# A nanobody on the surface of an ArsR regulator

The surface covered by this nanobody was a patch of helices and adjoining loops on a bacterial ArsR family transcriptional regulator, with strands along one edge. The helices presented greasy side chains among lysines and aspartates, while the loops and strands offered charged groups, rings and exposed backbone.

Target sequence: MEKDYEKDARIFKAFCDPNRLKILDILKVGEYCACKLLDILDVSQSTLSHHMKILTDSGIVNVRKEGKWSHYSLSEDGIQIAIDYLSQMK

Starting nanobody sequence: EVQLVESGGGLVQPGRSLTLSCAASGFTVDYAFMGWYRQAPGKQRELVAAIIVDLTGYADSVKGRFTISRDNAKNSIYLQMNSLRPEDTALYYCARDWFYFGTMDEVWGQGTQVTVSS

Predicted complex (target, then binder):
Amino acid sequence: MEKDYEKDARIFKAFCDPNRLKILDILKVGEYCACKLLDILDVSQSTLSHHMKILTDSGIVNVRKEGKWSHYSLSEDGIQIAIDYLSQMK
Amino acid sequence: EVQLVESGGGLVQPGRSLTLSCAASGFTVDYAFMGWYRQAPGKQRELVAAIIVDLTGYADSVKGRFTISRDNAKNSIYLQMNSLRPEDTALYYCARDWFYFGTMDEVWGQGTQVTVSS
């Protein structure tokens, strides 16, 4: 497979912010909408939207659309890709 | 059966403190998305504090005064309310809130009254 450093960097951007790490901890428990994430995170809605875009672009978080609602969950496949990437370095 | 039972409400003077307790049965609070809500007469129910895993969130009106906590051994959550104001007067509810497109039922307690007045 050809390396795509830009795509690979996007994977790890998911983990490079304290708020994104908190979001990931919440999503370990289950699938949540932005409204529930805002109940915990002390950030604006626009700031949360920015984080969720980074997380979904990384492949670490899945989004499921239901009408106007977006529901977020961890991607087992996306997380495994990150694990495999790090494993290749040891 | 899944149940939540609140306790610890009462009448207190402004500036004083009160601790609410919520005992859960039929599920464990460790990984539940739990919250305290309140409803004053003539007003809509509002979120006061939420806890999931080790993360907590607060309504702006109570930040710095109220603290939510969890004791997994007692299967309970608590709300420590400091510097109480008359505006905090309300019926306080404990709730489990796990949103997964209707596959998880919300659970509410019966409520415990907090009245802050001279």

Numbering runs sequentially along each chain and follows no antibody scheme. All structures and binding outcomes here were predicted by computer, and none was measured.

At the start, the binder's CDR2 loop laid Ile52 and Leu55 against target Ile26 and Ile40, and Phe33 of CDR1 also reached that Ile40. CDR3 met target Glu31, Tyr32, Lys36 and His71. Each step mutated the parent, meaning the best design so far, and was compared with it.

## CDR3 and the loop between the helices

The predicted verdict on Phe99→Gln + Tyr100→Thr in the binder was improved binding. Phe99 had rested against target His71, and Tyr100 against target Glu31. Their replacements made only light contact, Gln99 with target Glu31 and Tyr32, and Thr100 with target Glu31 and Arg64. Those sparse contacts did not explain the gain, and neither mutation could be credited alone. Both were carried forward.

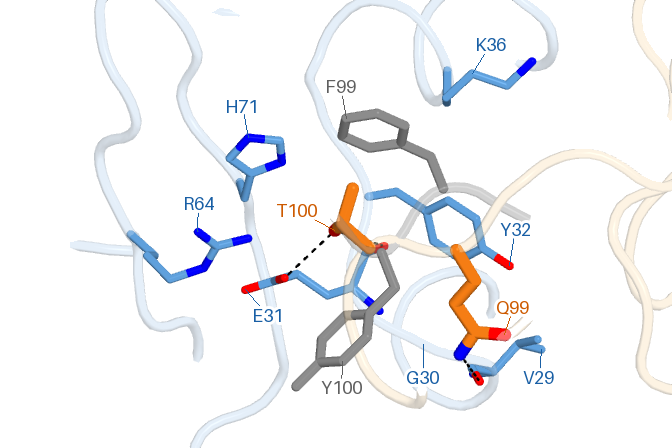
Phe99→Gln + Tyr100→Thr near target Glu31, Tyr32 and His71, with old side chains gray, new ones orange and target residues blue. These views use one predicted model apiece and draw its polar contacts as dashes; the text follows the consensus of the predictions, so the two can differ.

Under Leu55→Ile + Gln99→Tyr, predicted binding to the target was worse. Ile55 kept leucine's partners, target Lys22, Ile26 and Ile40. Tyr99 leaned on target His71 and hydrogen-bonded to it, and binder Ala50 picked up a contact with target Ile40. The added contacts gave no clear reason for the decline, which could have come from either mutation. The parent stayed.

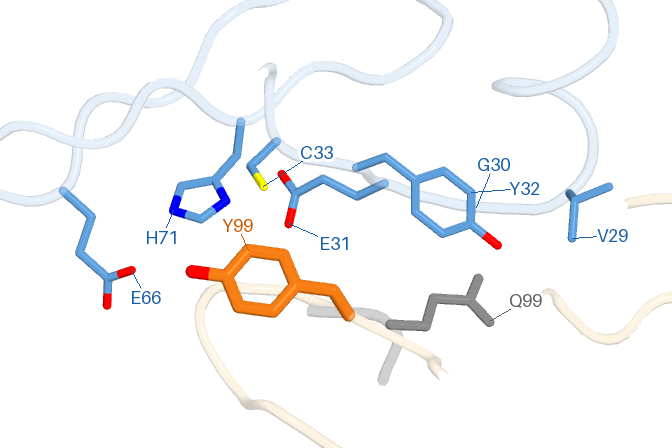
Gln99→Tyr beside target Glu31, Tyr32 and His71.

## CDR2 against the helices

Given Gly57→Arg, the nanobody's predicted binding dropped steeply. Gly57 had just grazed target Asp39 and Ile40, and the variant could not be placed reliably on the target. Arginine might seem a natural partner for the aspartate, but glycine has no side chain, and there may have been no room for one so long.

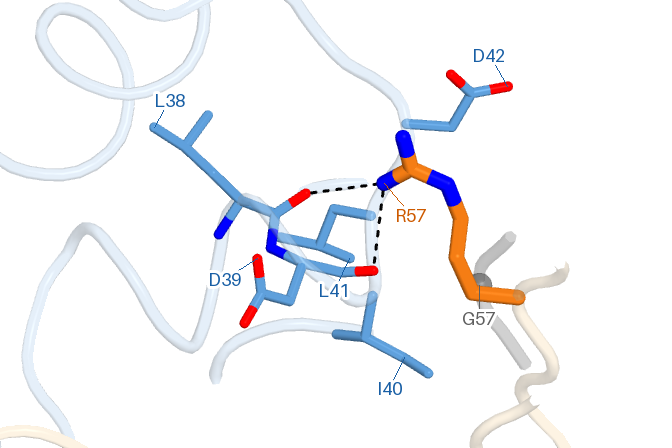
Gly57→Arg near target Asp39, Ile40 and Asp42.

The Leu55→Asp + Phe101→Met variant was predicted to be strongly affinity-lowering. It gave no dependable complex, whereas the parent had held Leu55 against target Lys22, Ile26 and Ile40, and Phe101 of CDR3 against target Glu31. Pressing a carboxylate onto two isoleucines was a plausible cost, even with a lysine nearby, although this step did not separate the mutations.

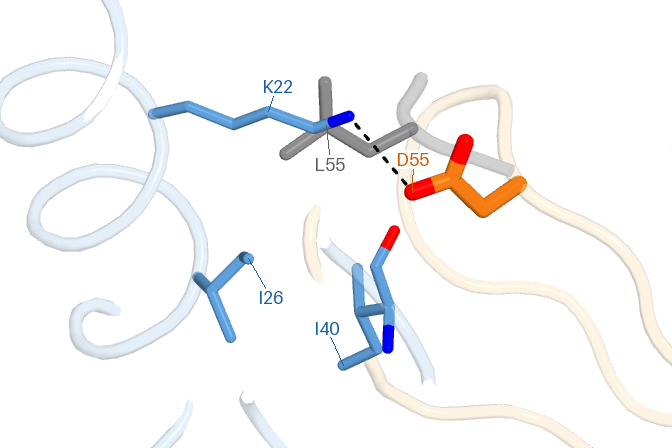
Leu55→Asp among target Lys22, Ile26 and Ile40.

With Leu55→Thr + Gly57→Arg, the binder was expected to associate far less readily than the parent, and its position on the target became uncertain. Threonine offered a shorter, more polar side chain to the target's isoleucines. Arg57 had already caused a similar collapse alone, however, so the step said little about threonine.

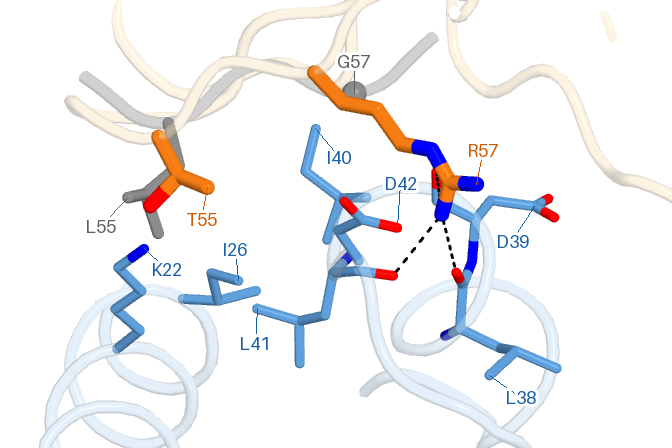
Leu55→Thr + Gly57→Arg with target Lys22, Ile26, Asp39 and Ile40.

What Gly57→Ile did to predicted binding was reduce it severely. Again there was no trustworthy bound arrangement. A charged side chain and a greasy one had now both fared badly beside target Asp39 and Ile40, suggesting that the position needed glycine's small size or its freedom to adopt unusual backbone angles.

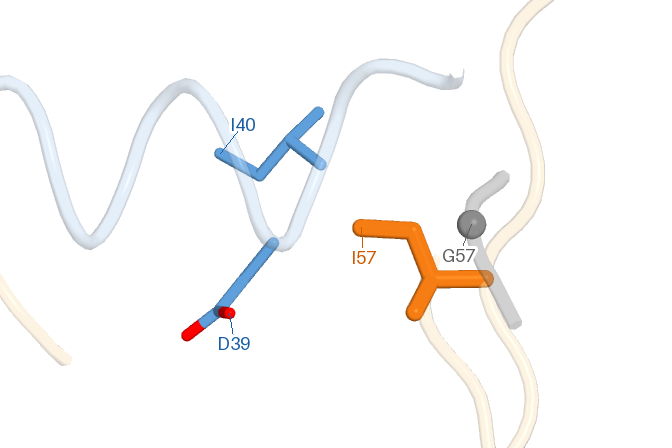
Gly57→Ile next to target Asp39 and Ile40.

For Val53→Glu + Leu55→Tyr, the computed verdict was much weaker binding. Val53 had brushed target Asp25 and Val29, while Leu55 had sat on the target's isoleucines. Glutamate may have been repelled by that aspartate, and tyrosine may have been too bulky for leucine's place. With no reliable complex to inspect, either or both could have been responsible.

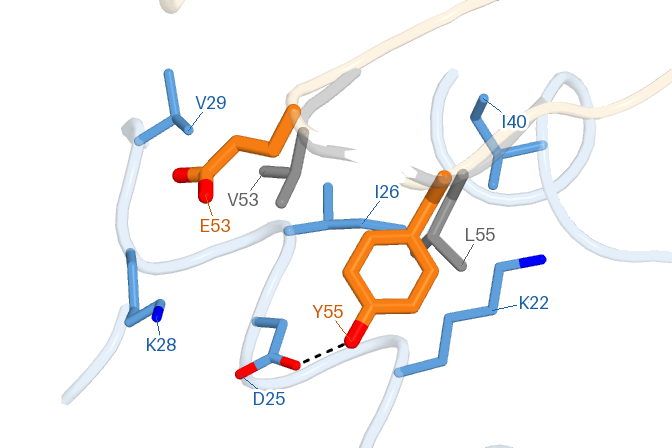
Val53→Glu + Leu55→Tyr near target Asp25, Ile26, Val29 and Ile40.

Under Val53→His, modelled binding was worse. Histidine made more of the position than valine had, settling against target Val29 and hydrogen-bonding to the backbone of target Asp25. Next door, however, binder Ile52 lost its contact with target Tyr32. The new interactions may have come at the price of shifting CDR2, and the parent still carried only Gln99 and Thr100 as changes.

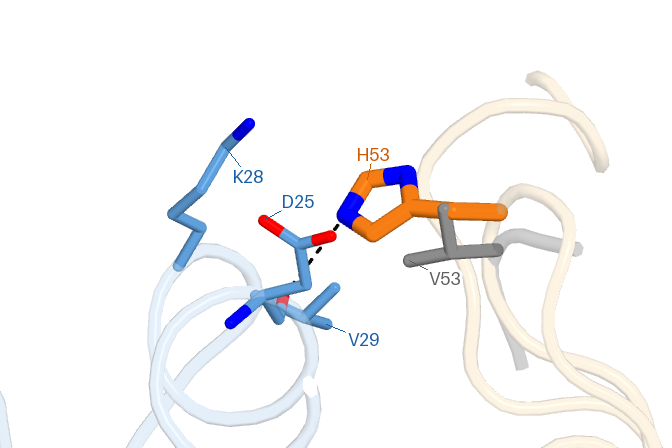
Val53→His beside target Asp25, Lys28 and Val29.

## Around target Glu31

Predicted binding, given Phe101→Asp, rose. Phe101 had simply lain against target Glu31. Asp101 kept that contact and added a hydrogen bond through its backbone, despite bringing two negative charges together. Binder Thr100 also gained hydrogen bonds: backbone to backbone with target Glu31, from its backbone to target Arg64, and with target His71. Exchanging the ring for a small polar group probably let CDR3 seat more closely, outweighing the repulsion. Asp101 joined the parent.

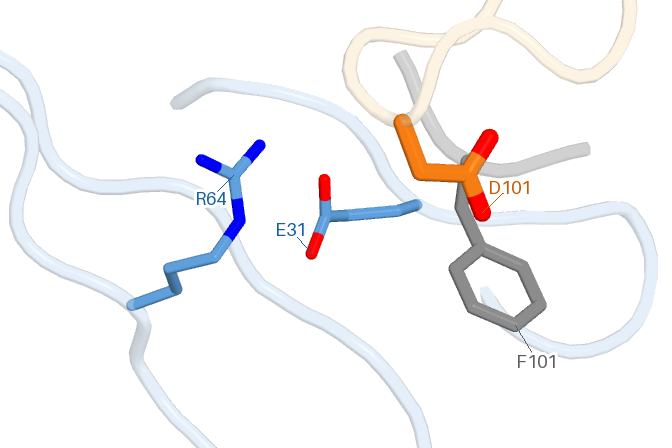
Phe101→Asp with target Glu31 and Arg64.

## The patch around target Ile40

The Leu55→Trp variant was computed to be sharply affinity-lowering, and no convincing complex emerged. This step changed position 55 alone, so the loss belonged to it. Tryptophan is amply hydrophobic, which suggested that the site formed by target Lys22, Ile26 and Ile40 selected for size and shape as well.

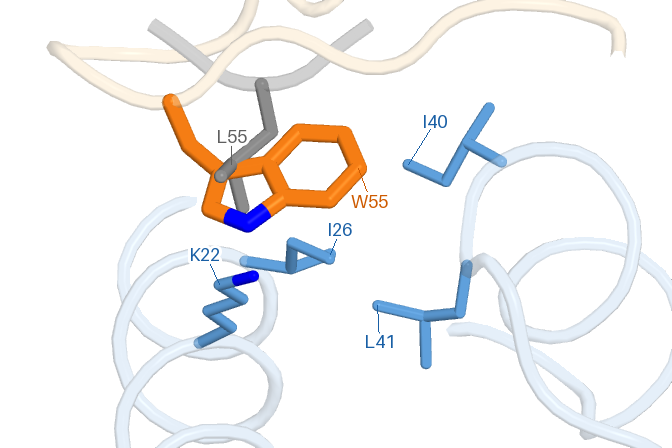
Leu55→Trp among target Lys22, Ile26, Ile40 and Leu41.

Carrying Phe33→Trp + Leu55→Pro, the nanobody was predicted to associate much less readily than the parent. Phe33 had nestled against target Tyr32, Lys36 and Ile40, but the variant's contacts could not be established. A larger ring may have crowded that spot, while proline could have bent CDR2 and given up leucine's reach. The blame could not be divided, and neither was kept.

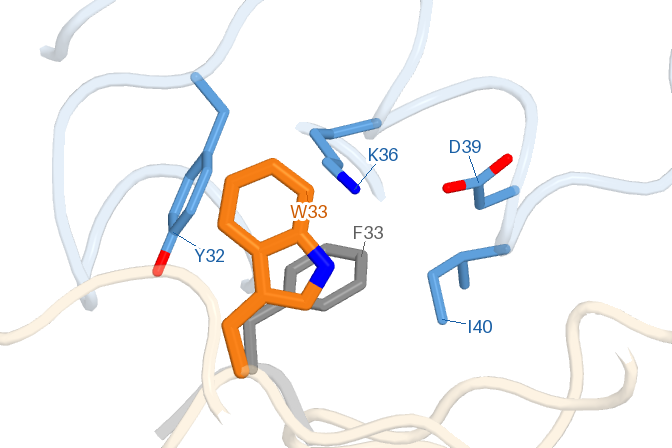
Phe33→Trp laid onto the parent's pose, near target Tyr32, Lys36, Asp39 and Ile40.

## Beside target Tyr32

The effect of Trp98→Arg on predicted binding was to improve it. In this parent, Trp98 only skimmed target Tyr32, and arginine did the same, so direct contacts did not account for the gain. Perhaps a positive charge suited a position close in sequence to the binder's own Asp97 and Asp101. Arg98 was carried forward.

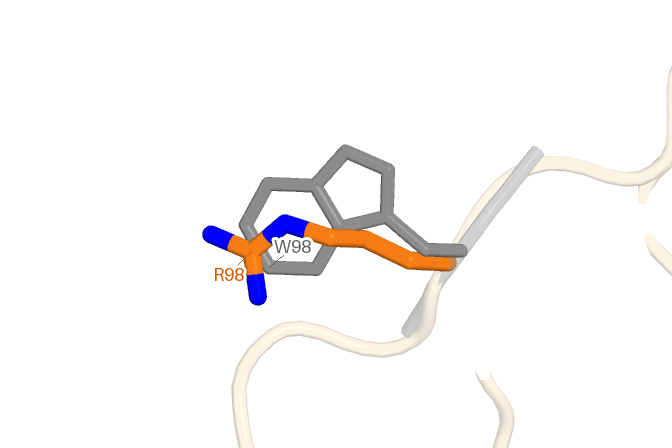
Trp98→Arg in the binder, with no target residue close enough to be drawn.

The modelled verdict on Gln99→Ile was that binding worsened. By now Gln99 was well engaged, lying against target Gly30 and Tyr32 and hydrogen-bonding to both that tyrosine and the backbone of target Val29. Isoleucine touched the whole target stretch from Val29 to Tyr32 but made neither bond. Nonpolar contact apparently could not replace what the amide supplied, and glutamine stayed.

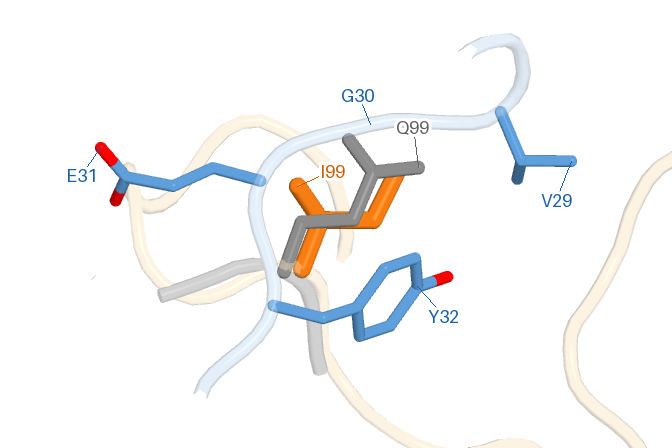
Gln99→Ile along target Val29, Gly30, Glu31 and Tyr32.

## Across the helices and the strand edge

Under Leu55→Phe, binding was predicted to be far worse. The ring kept all of leucine's partners, target Lys22, Ile26 and Ile40, and also reached target Asp25. With no partner lost, the likely trouble was fit: a broad, rigid ring had replaced a smaller branched chain. That reading agreed with the result for tryptophan.

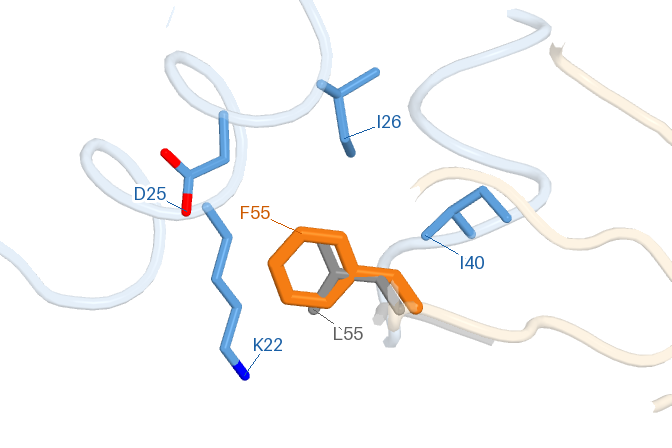
Leu55→Phe with target Lys22, Asp25, Ile26 and Ile40.

Given Thr100→Glu, computed binding fell a long way. Thr100 had been hydrogen-bonded to target Glu31, Arg64 and His71. Glutamate held on to the histidine but lost the other bonds and set its charge beside target Glu31. Binder Gln99 also stopped resting on target Tyr32, and binder Asp101 lost its backbone bond to target Glu31. An acid near that glutamate had been acceptable at position 101, perhaps because there it came with new hydrogen bonds, whereas here they unravelled.

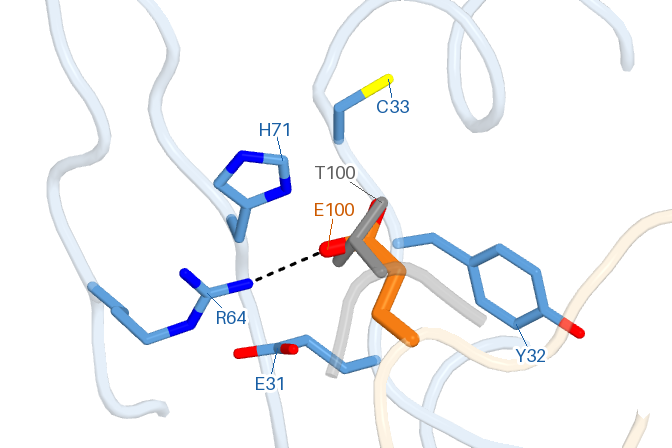
Thr100→Glu near target Glu31, Arg64 and His71.

## Around target Lys36

The Asp97→Gln + Gln99→Val variant came out as heavily affinity-lowering in the prediction. Asp97 had formed a salt bridge with target Lys36, which glutamine replaced with a neutral hydrogen bond. Val99 still touched target Tyr32 but lacked the hydrogen bonds of Gln99, and binder Thr100 lost its backbone bond to target Arg64. Easing the like-charge approaches to target Asp39 and Glu31 evidently did not compensate, though each mutation's share was unknown.

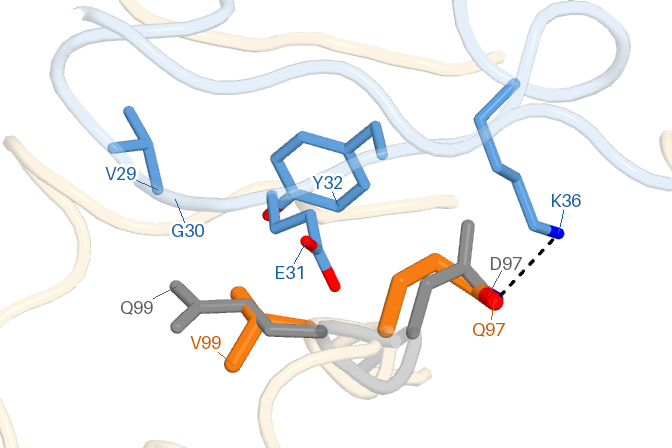
Asp97→Gln + Gln99→Val with target Val29, Tyr32 and Lys36.

With Leu55→Val + Asp97→Asn, the binder was expected to associate less readily than the parent. Val55 touched the same target residues as leucine, and binder Ala50 gained contact with target Ile40. Asn97 stayed against target Lys36 without a salt bridge, and binder Tyr37 lost its hydrogen bond to that lysine. A looser hold on the lysine was a plausible cause, but the shorter valine may have contributed. The parent was retained.

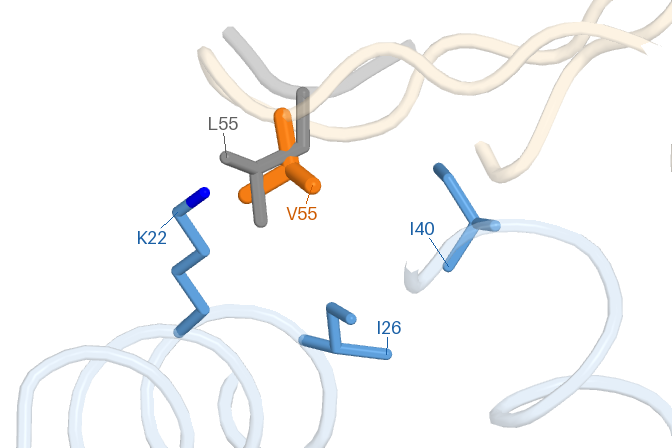
Leu55→Val among target Lys22, Ile26 and Ile40.

## What this surface asked of a binder

The best design in the series carried Trp98→Arg + Phe99→Gln + Tyr100→Thr + Phe101→Asp. Its predicted binding was far better than that of the starting nanobody, and its interface was modelled with confidence.

Final sequence: EVQLVESGGGLVQPGRSLTLSCAASGFTVDYAFMGWYRQAPGKQRELVAAIIVDLTGYADSVKGRFTISRDNAKNSIYLQMNSLRPEDTALYYCARDRQTDGTMDEVWGQGTQVTVSS

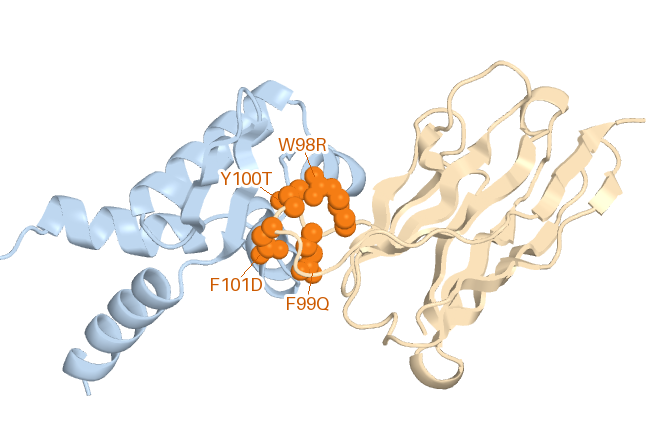
The whole final complex, with the target pale blue, the binder pale orange and side chains that differ from the start as orange spheres.

On the helices, the predictions favored closely fitted hydrophobic contact, with binder Phe33, Ile52 and Leu55 gathered around target Ile40. Leucine was never bettered at binder position 55, and aromatic rings there were very costly. Glycine was preferred at 57 and valine at 53. Around this patch, the favored design paired binder Asp97 and Tyr37 with target Lys36, binder Leu47 with target Asp39, and binder Lys63 with target Asp42, although none of those pairings was tested alone.

Along the target's loop and strands, the predictions favored a polar CDR3 over an aromatic one: glutamine at 99 to bond with target Val29 and Tyr32, threonine at 100 to engage target Glu31, Arg64 and His71, and aspartate at 101 with its backbone bonded to target Glu31. Arginine was preferred to tryptophan at 98 despite hardly meeting the target. The changes to avoid were added bulk in CDR2, a greasy side chain at 99, glutamate at 100 and, more tentatively, loss of the negative charge at 97.